# Changes to a minibinder against dihydrofolate reductase

The target was dihydrofolate reductase: MARRIGMIVAISPEGVIGVDGKIPWHYSGDFKRFKALTMGGTLIMGRNTWASIGRPLPGRRNVVVTSHPEQVKHPDVECFADLDAAVASCENDGCEGGIWLIGGAGIYHAGMEIADFIDVTYAPDHIKVEGAVRFPEIDETIWERGELHSIEGEPALKQATFTRRKNT

The starting design was: QSMTKKELERLFDLMFDVMEDADNKSYEEMVEEAKKSLFGQHILKDLYENKEDFIAYLKERRQ

Backbone model:
């Protein structure tokens, strides 16, 4: 039974995931949902996301994809040179939870080829700033968008899960 | 506007993802740490809007 690989992300209407290394909105229910979904699993992230989080997240295996592991020295964090190596490391890591790609843009771009699903939270905040970082375009000829759901305690947010279309 | 005790417990539980040694930090220290981190920024509004209740929760928890 293979562990599922999910990408999890919150995006603006323009597809923005970050501005100047920061998330441009503040929804604690999104964070609560993230924690609940990822607990017991493995988090795979890029170096900039690691720097922004600033510490290993408890109760989850923390993995950073980087060609500069010397910049990520922490006893509770493992580094791999690329996403494929990070994912391969999950085969016998003792974790039973999901494998979660949590950003940034480079990880999401590479993950588009390997993820089993994309968990997307839609924030209503419009971000029209030059240099904003965007989630990769989701090709809907490959990916099918599921139904929109409300997020508990967050009336402004909607969530949908994309799954791969069969034999397309 | 006021959070229930369960909601305050959940807010506090999120602090363990945001900062080290959350059990020993003051409200003011928690706010300053939250400003510095990606996930901390998600909870700042709740911290500000529920300050009195959250401080009371911390005192009760630490007795």

Nothing here was measured; both the structures and the effects on binding came from computer prediction.

1. The first step put asparagine in place of His42, in the binder's third helix. The histidine lay against target Ile23 and Phe31 and hydrogen-bonded to the backbone of target Tyr27, while its main chain bonded to that of target Ser28. Predicted affinity fell, and the starting design remained the running best. The variant could not be placed reliably on the target. Asparagine can form hydrogen bonds, but probably lacked the reach and flat surface of the ring.

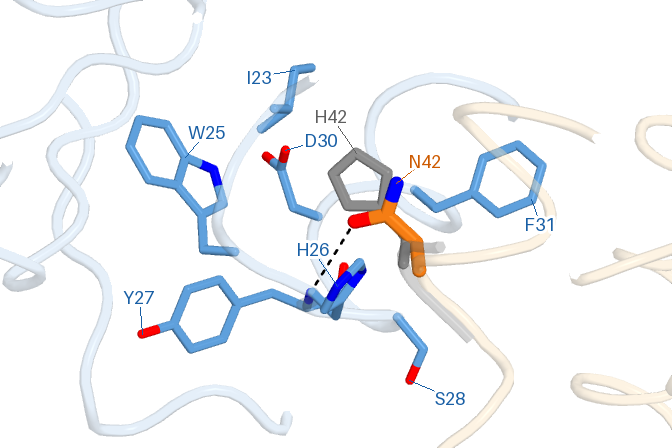
Asparagine in place of His42, with the old side chain gray, the new one orange, and target residues including Ile23, Tyr27, Ser28 and Phe31 blue. These views use one predicted model apiece and draw its polar contacts as dashes; the text goes by what most predictions agree on, which may be fewer bonds.

2. Arginine went in place of Glu33, a residue of the binder's second helix with no lasting target contact. Computed binding went up, making this the running best. Arg33 hydrogen-bonded to the backbone of target Ile53. Hydrogen bonds also appeared from the backbone of binder Met19 to target Arg55, and from binder Glu20 to target His74. Arginine's long side chain likely supplied a donor for a backbone carbonyl, which glutamate could not do.

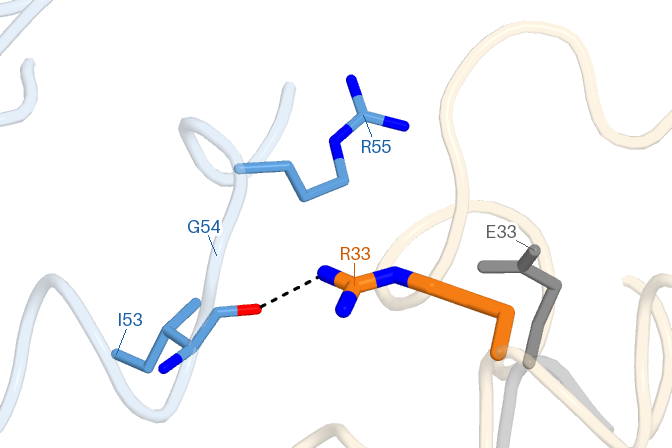
Arginine in place of Glu33, beside target Ile53, Gly54 and Arg55.

3. Valine was tried in place of Asp46, which hydrogen-bonded from the binder's third helix to target Ser28. The variant came out far behind in the prediction and was dropped. No dependable bound arrangement emerged. Valine's side chain cannot accept a hydrogen bond, and its branching suits helices poorly; either could have contributed.

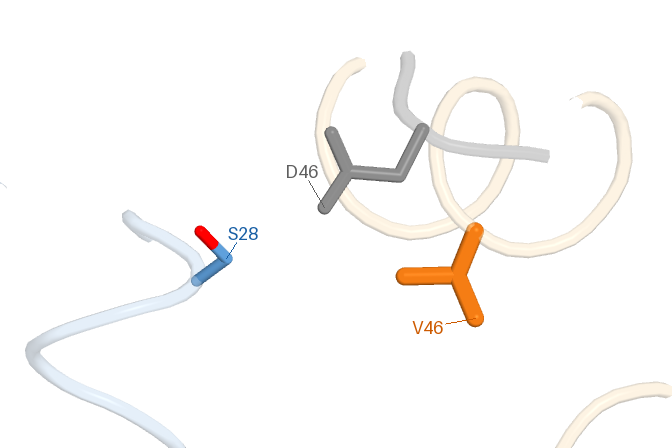
Valine in place of Asp46, beside target Ser28.

4. This step put glutamate in place of Gln41, in the third helix, where the glutamine rested on target His26 and hydrogen-bonded to it through the binder's backbone. Predicted affinity decreased sharply, so glutamine stayed. The complex was too uncertain for its contacts to be read. Since the two side chains are nearly alike in shape, the added charge or the lost amide donor was the likely cause.

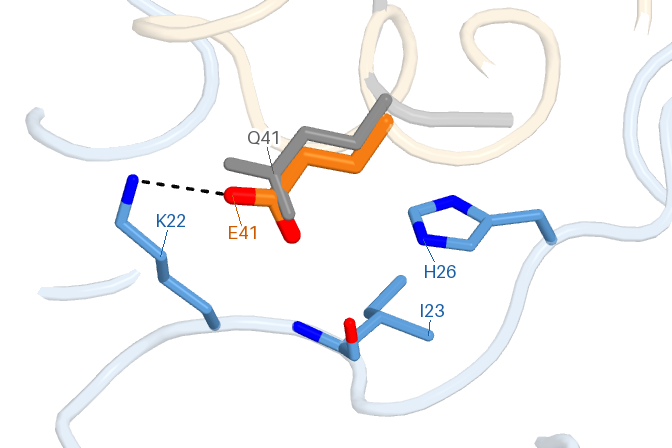
Glutamate in place of Gln41, with target Lys22, Ile23 and His26.

5. Lysine went in place of Leu38, in the loop before the binder's third helix. The leucine nestled among target Ile23, Ser52 and Ile53 and shared a main-chain hydrogen bond with that serine. Computed binding went down steeply, and the change was discarded. The binder found no well-defined position, plausibly because a charge was costly between the target's nonpolar isoleucines.

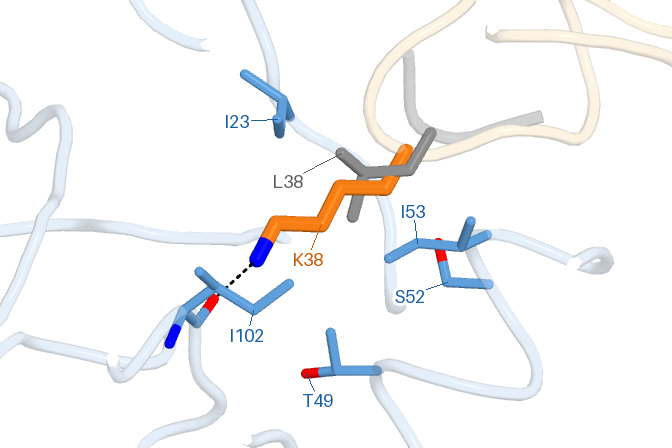
Lysine in place of Leu38, among target Ile23, Thr49, Ser52, Ile53 and Ile102.

6. Histidine was put in place of Lys36, which only grazed target Ser52 from the binder's second helix. Predicted affinity was essentially unchanged, and the running best kept its lysine. Histidine made the same glancing contact, suggesting that neither side chain contributed much to the interface.

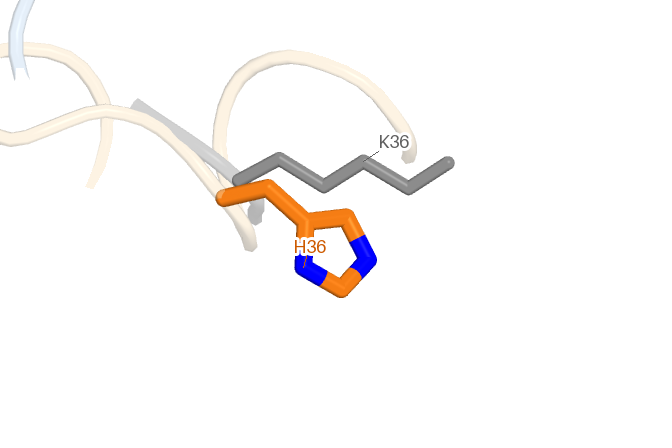
Histidine in place of Lys36, with no target residue near enough to show.

7. Glutamate went in place of Phe16, a first-helix residue whose backbone hydrogen-bonded to target Arg55. This design came out ahead in the prediction and became the running best. Glu16 kept the same backbone bond and added no contact, so the contacts did not explain the gain.

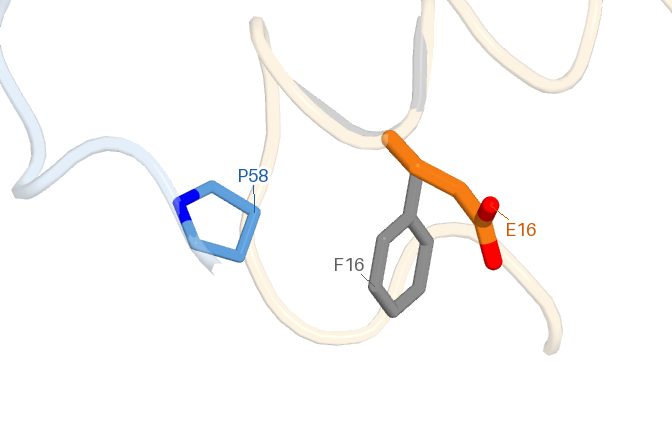
Glutamate in place of Phe16, near target Pro58.

8. Isoleucine was tried in place of Gln41, the third-helix residue that leaned on target His26 and bonded to it through the binder's main chain. Computed binding went down, and glutamine was retained. Isoleucine preserved both interactions, leaving no evident cause. Taken with step 4, the result suggested that a neutral, polar side chain suited this spot better than an acidic or a branched nonpolar one.

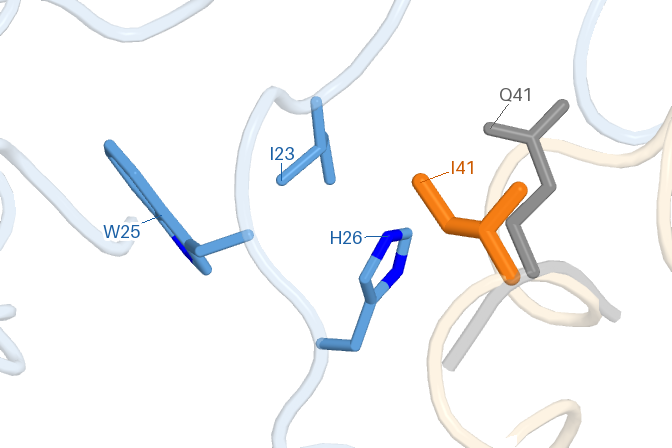
Isoleucine in place of Gln41, with target Ile23, Trp25 and His26.

9. This step put tryptophan in place of Glu16, whose link from the first helix to target Arg55 ran through its backbone. The two designs came out about level in the prediction, and glutamate stayed. Trp16 made the same hydrogen bond. With a large aromatic doing as well as an acid, neither charge nor removal of a ring readily accounted for step 7.

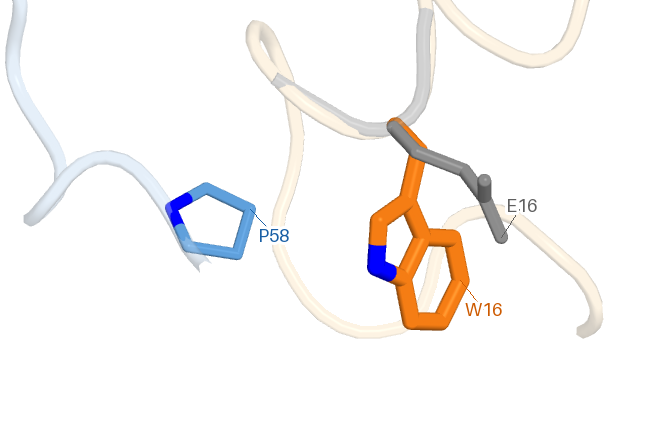
Tryptophan in place of Glu16, near target Pro58.

10. Glutamate went in place of Asp17, in the first helix. The aspartate sat against target Phe31, Lys35 and Leu57 and formed salt bridges with target Lys35 and Arg60. Predicted affinity fell a long way, and the change was rejected. On the target, Glu17 still touched Phe31 and Lys35 and paired with Arg60, but it traded Leu57 for Pro58 and lost the bridge to Lys35. Binder Asp13 also lost its salt bridge and backbone hydrogen bond to that lysine. The charge was the same, so the extra methylene probably pushed a closely fitted network out of alignment.

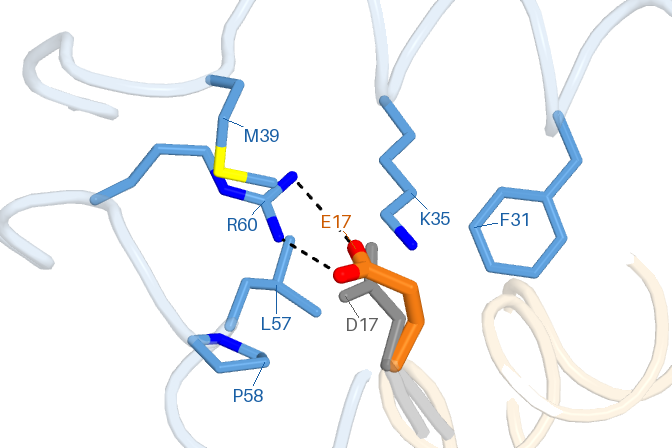
Glutamate in place of Asp17, with target Phe31, Lys35, Leu57, Pro58 and Arg60.

11. Phenylalanine was put in place of Leu14, which pressed on target Phe31 and Lys32 from the first helix. A large decrease in predicted affinity followed, and leucine was kept. The prediction settled on no trustworthy complex. Both residues are hydrophobic, so the larger, rigid ring may simply not have fitted against the target helix.

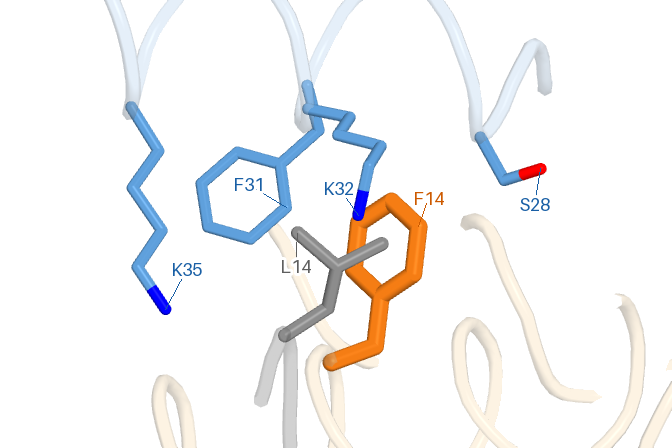
Phenylalanine in place of Leu14, facing target Ser28, Phe31, Lys32 and Lys35.

12. Glutamate was tried in place of Arg10, a first-helix residue that lay against target Lys32, positive charge beside positive charge. Predicted affinity rose, and the change entered the running best. Glu10 formed a salt bridge with that lysine, while the backbone of binder Gln41 lost its hydrogen bond to target His26. Turning repulsion into attraction apparently outweighed the loss.

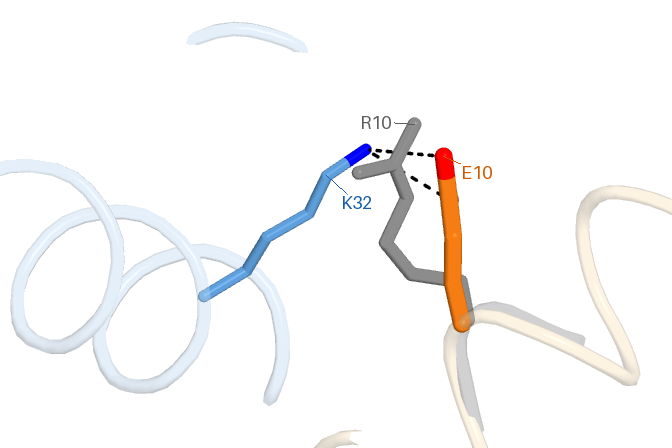
Glutamate in place of Arg10, beside target Lys32.

13. Tyrosine went in place of Met19, in the loop after the first helix, where the binder's backbone hydrogen-bonded to target Arg55. The variant came out behind in the prediction and was set aside. That bond survived, and binder Asp17 and His42 gained contact with target Pro58 and Ile23, respectively. However, hydrogen bonds disappeared between binder Glu20 and target His74, and between binder His42 and the backbone of target Tyr27. The bulky ring may have shifted the binder at their expense.

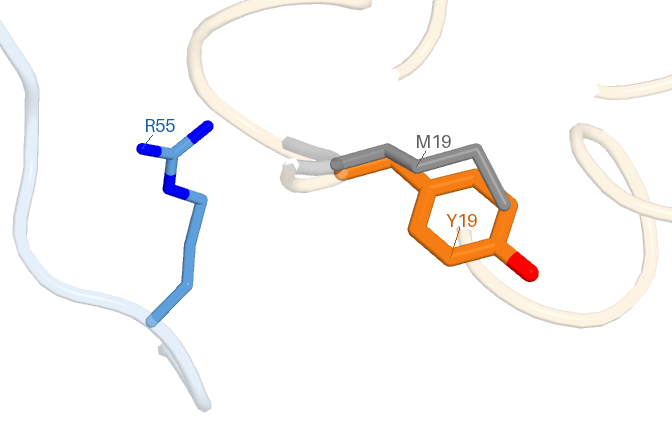
Tyrosine in place of Met19, beside target Arg55.

14. This step put valine in place of Phe39, which reached from the third helix into a hydrophobic patch of target Phe31, Phe34, Ile53 and Leu57. Predicted affinity decreased, leaving the running best as it was. Within the patch, valine reached only Phe31 and Ile53. Binder Gln41 moved from target His26 to Lys22 and Ile23, and binder Glu20 let go of target Arg55 and His74. Valine was probably too small to fill the space the ring had occupied.

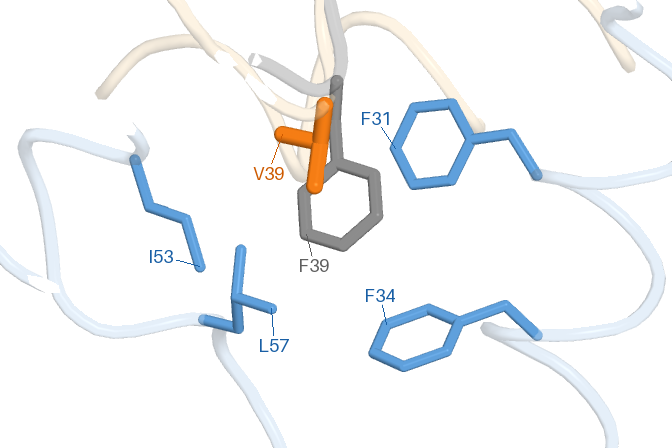
Valine in place of Phe39, among target Phe31, Phe34, Ile53 and Leu57.

15. Isoleucine was put in place of Leu38, the loop residue lying against target Ile23, Ser52 and Ile53. Computed binding held about steady, and leucine was carried forward. Isoleucine reproduced those contacts and the main-chain hydrogen bond with target Ser52, so the site seemed to accept either branching pattern in a nonpolar residue of this size.

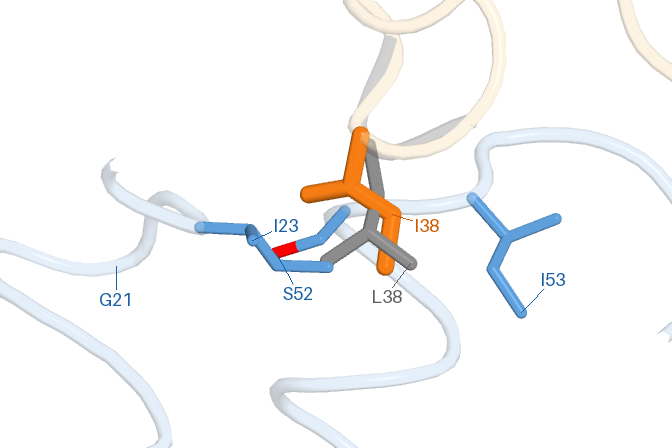
Isoleucine in place of Leu38, with target Gly21, Ile23, Ser52 and Ile53.

16. Lysine was tried again in place of Leu38, now in a binder carrying Glu10 and Glu16; the leucine still touched target Ile23, Ser52 and Ile53. Predicted affinity fell, and leucine stayed. This time the contacts could be read: lysine kept the main-chain bond and touched target Ser52 and Ile53, but missed Ile23. Among other shifts, binder Ser37 gained a hydrogen bond to the backbone of target Ile53, while binder Val18 parted from target Phe31 and binder Glu20 from target His74. A charged tip again appeared to be a poor substitute for nonpolar packing.

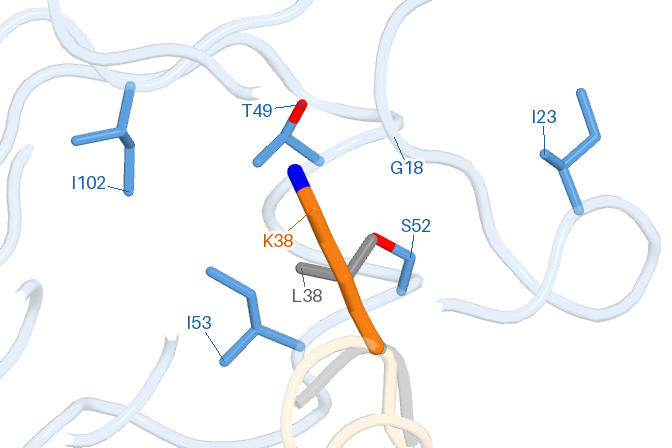
Lysine in place of Leu38, with target residues including Ile23, Ser52, Ile53 and Ile102.

17. Methionine went in place of Gln1, at the binder's amino terminus, which had no persistent contact with the target. There was no appreciable change in predicted affinity, and glutamine remained. Methionine did not engage the target either, which probably explained the indifference.

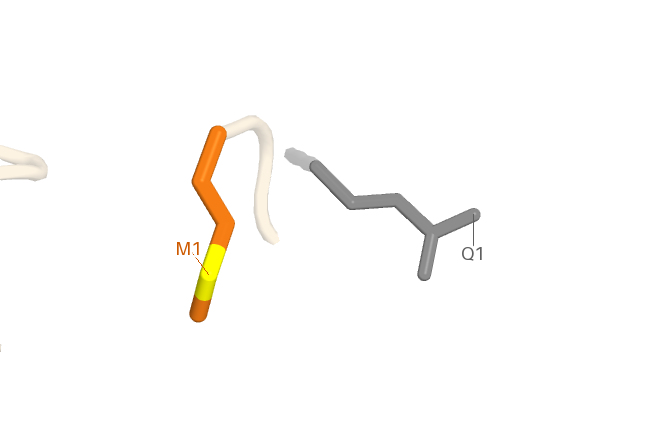
Methionine in place of Gln1, with no target residue close enough to draw.

18. Glutamate was put in place of Leu38, the loop's contact with target Ile23, Ser52 and Ile53. Computed binding went down, and the change was not kept. Glu38 retained the main-chain bond, touched target Lys22, Ile23 and Ser52, and hydrogen-bonded to the backbone of target Ile23. It no longer reached target Ile53, and binder His42 lost its bond to the backbone of target Tyr27. With both charges disfavored and isoleucine tolerated, the position likely needed a nonpolar group spanning target Ile23 and Ile53.

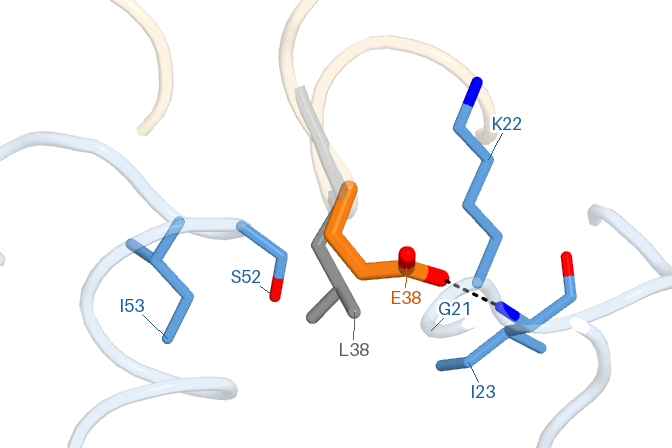
Glutamate in place of Leu38, with target Lys22, Ile23, Ser52 and Ile53.

19. This step put leucine in place of Val18, which touched target Phe31 from the first helix. The design came out behind in the prediction, so valine was retained. Leucine still met that ring, and the backbones of binder Asp17 and Gln41 gained hydrogen bonds to target Arg55 and His26, respectively. But binder Glu20 lost target Arg55 and His74, and Gln41 no longer rested on target His26. The longer side chain may have nudged the binder into a poorer overall fit.

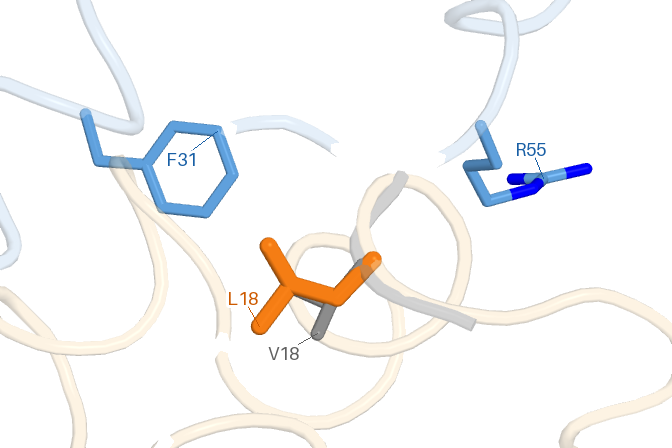
Leucine in place of Val18, near target Phe31 and Arg55.

The best design overall was the one from step 12, with glutamate in place of Arg10, glutamate in place of Phe16 and arginine in place of Glu33. Its predicted affinity was far above that of the start, and its interface was modelled with confidence.

Its sequence was: QSMTKKELEELFDLMEDVMEDADNKSYEEMVERAKKSLFGQHILKDLYENKEDFIAYLKERRQ

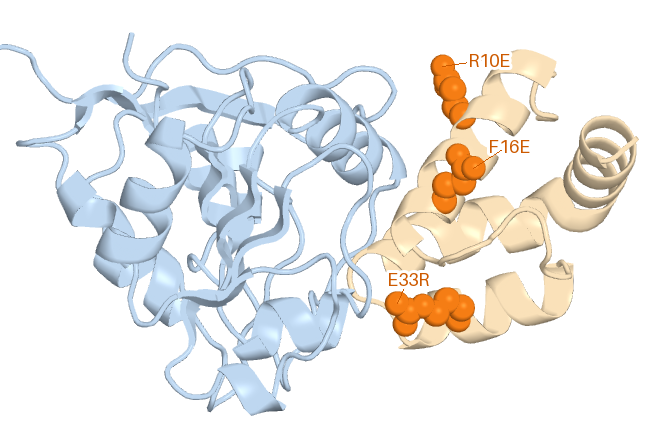
The whole complex, with the target pale blue, the binder pale orange and the side chains that differ from the start as orange spheres.

The predictions favored a closely fitted hydrophobic center. Binder position 39 did better with a large ring, covering target Phe31, Phe34, Ile53 and Leu57, than with valine. Position 38 took leucine or isoleucine between target Ile23 and Ile53, and binder Leu14 and Val18 suited target Phe31 better than the larger residues tried.

Around that center, the predictions favored polar groups matched in both charge and reach: aspartate at binder position 17 for target Lys35 and Arg60, glutamate at 10 for target Lys32, and arginine at 33 for the backbone of target Ile53. They also favored keeping binder Gln41, His42 and Asp46 along target His26 to Ser28. Binder positions 1 and 36 tolerated the changes tried, and position 16 did about equally well with glutamate or tryptophan. The changes to avoid, by these predictions, were charge at 38, extra bulk at 14, 18 or 19, a small residue at 39, a longer acid at 17, glutamate or isoleucine at 41, asparagine at 42 and valine at 46.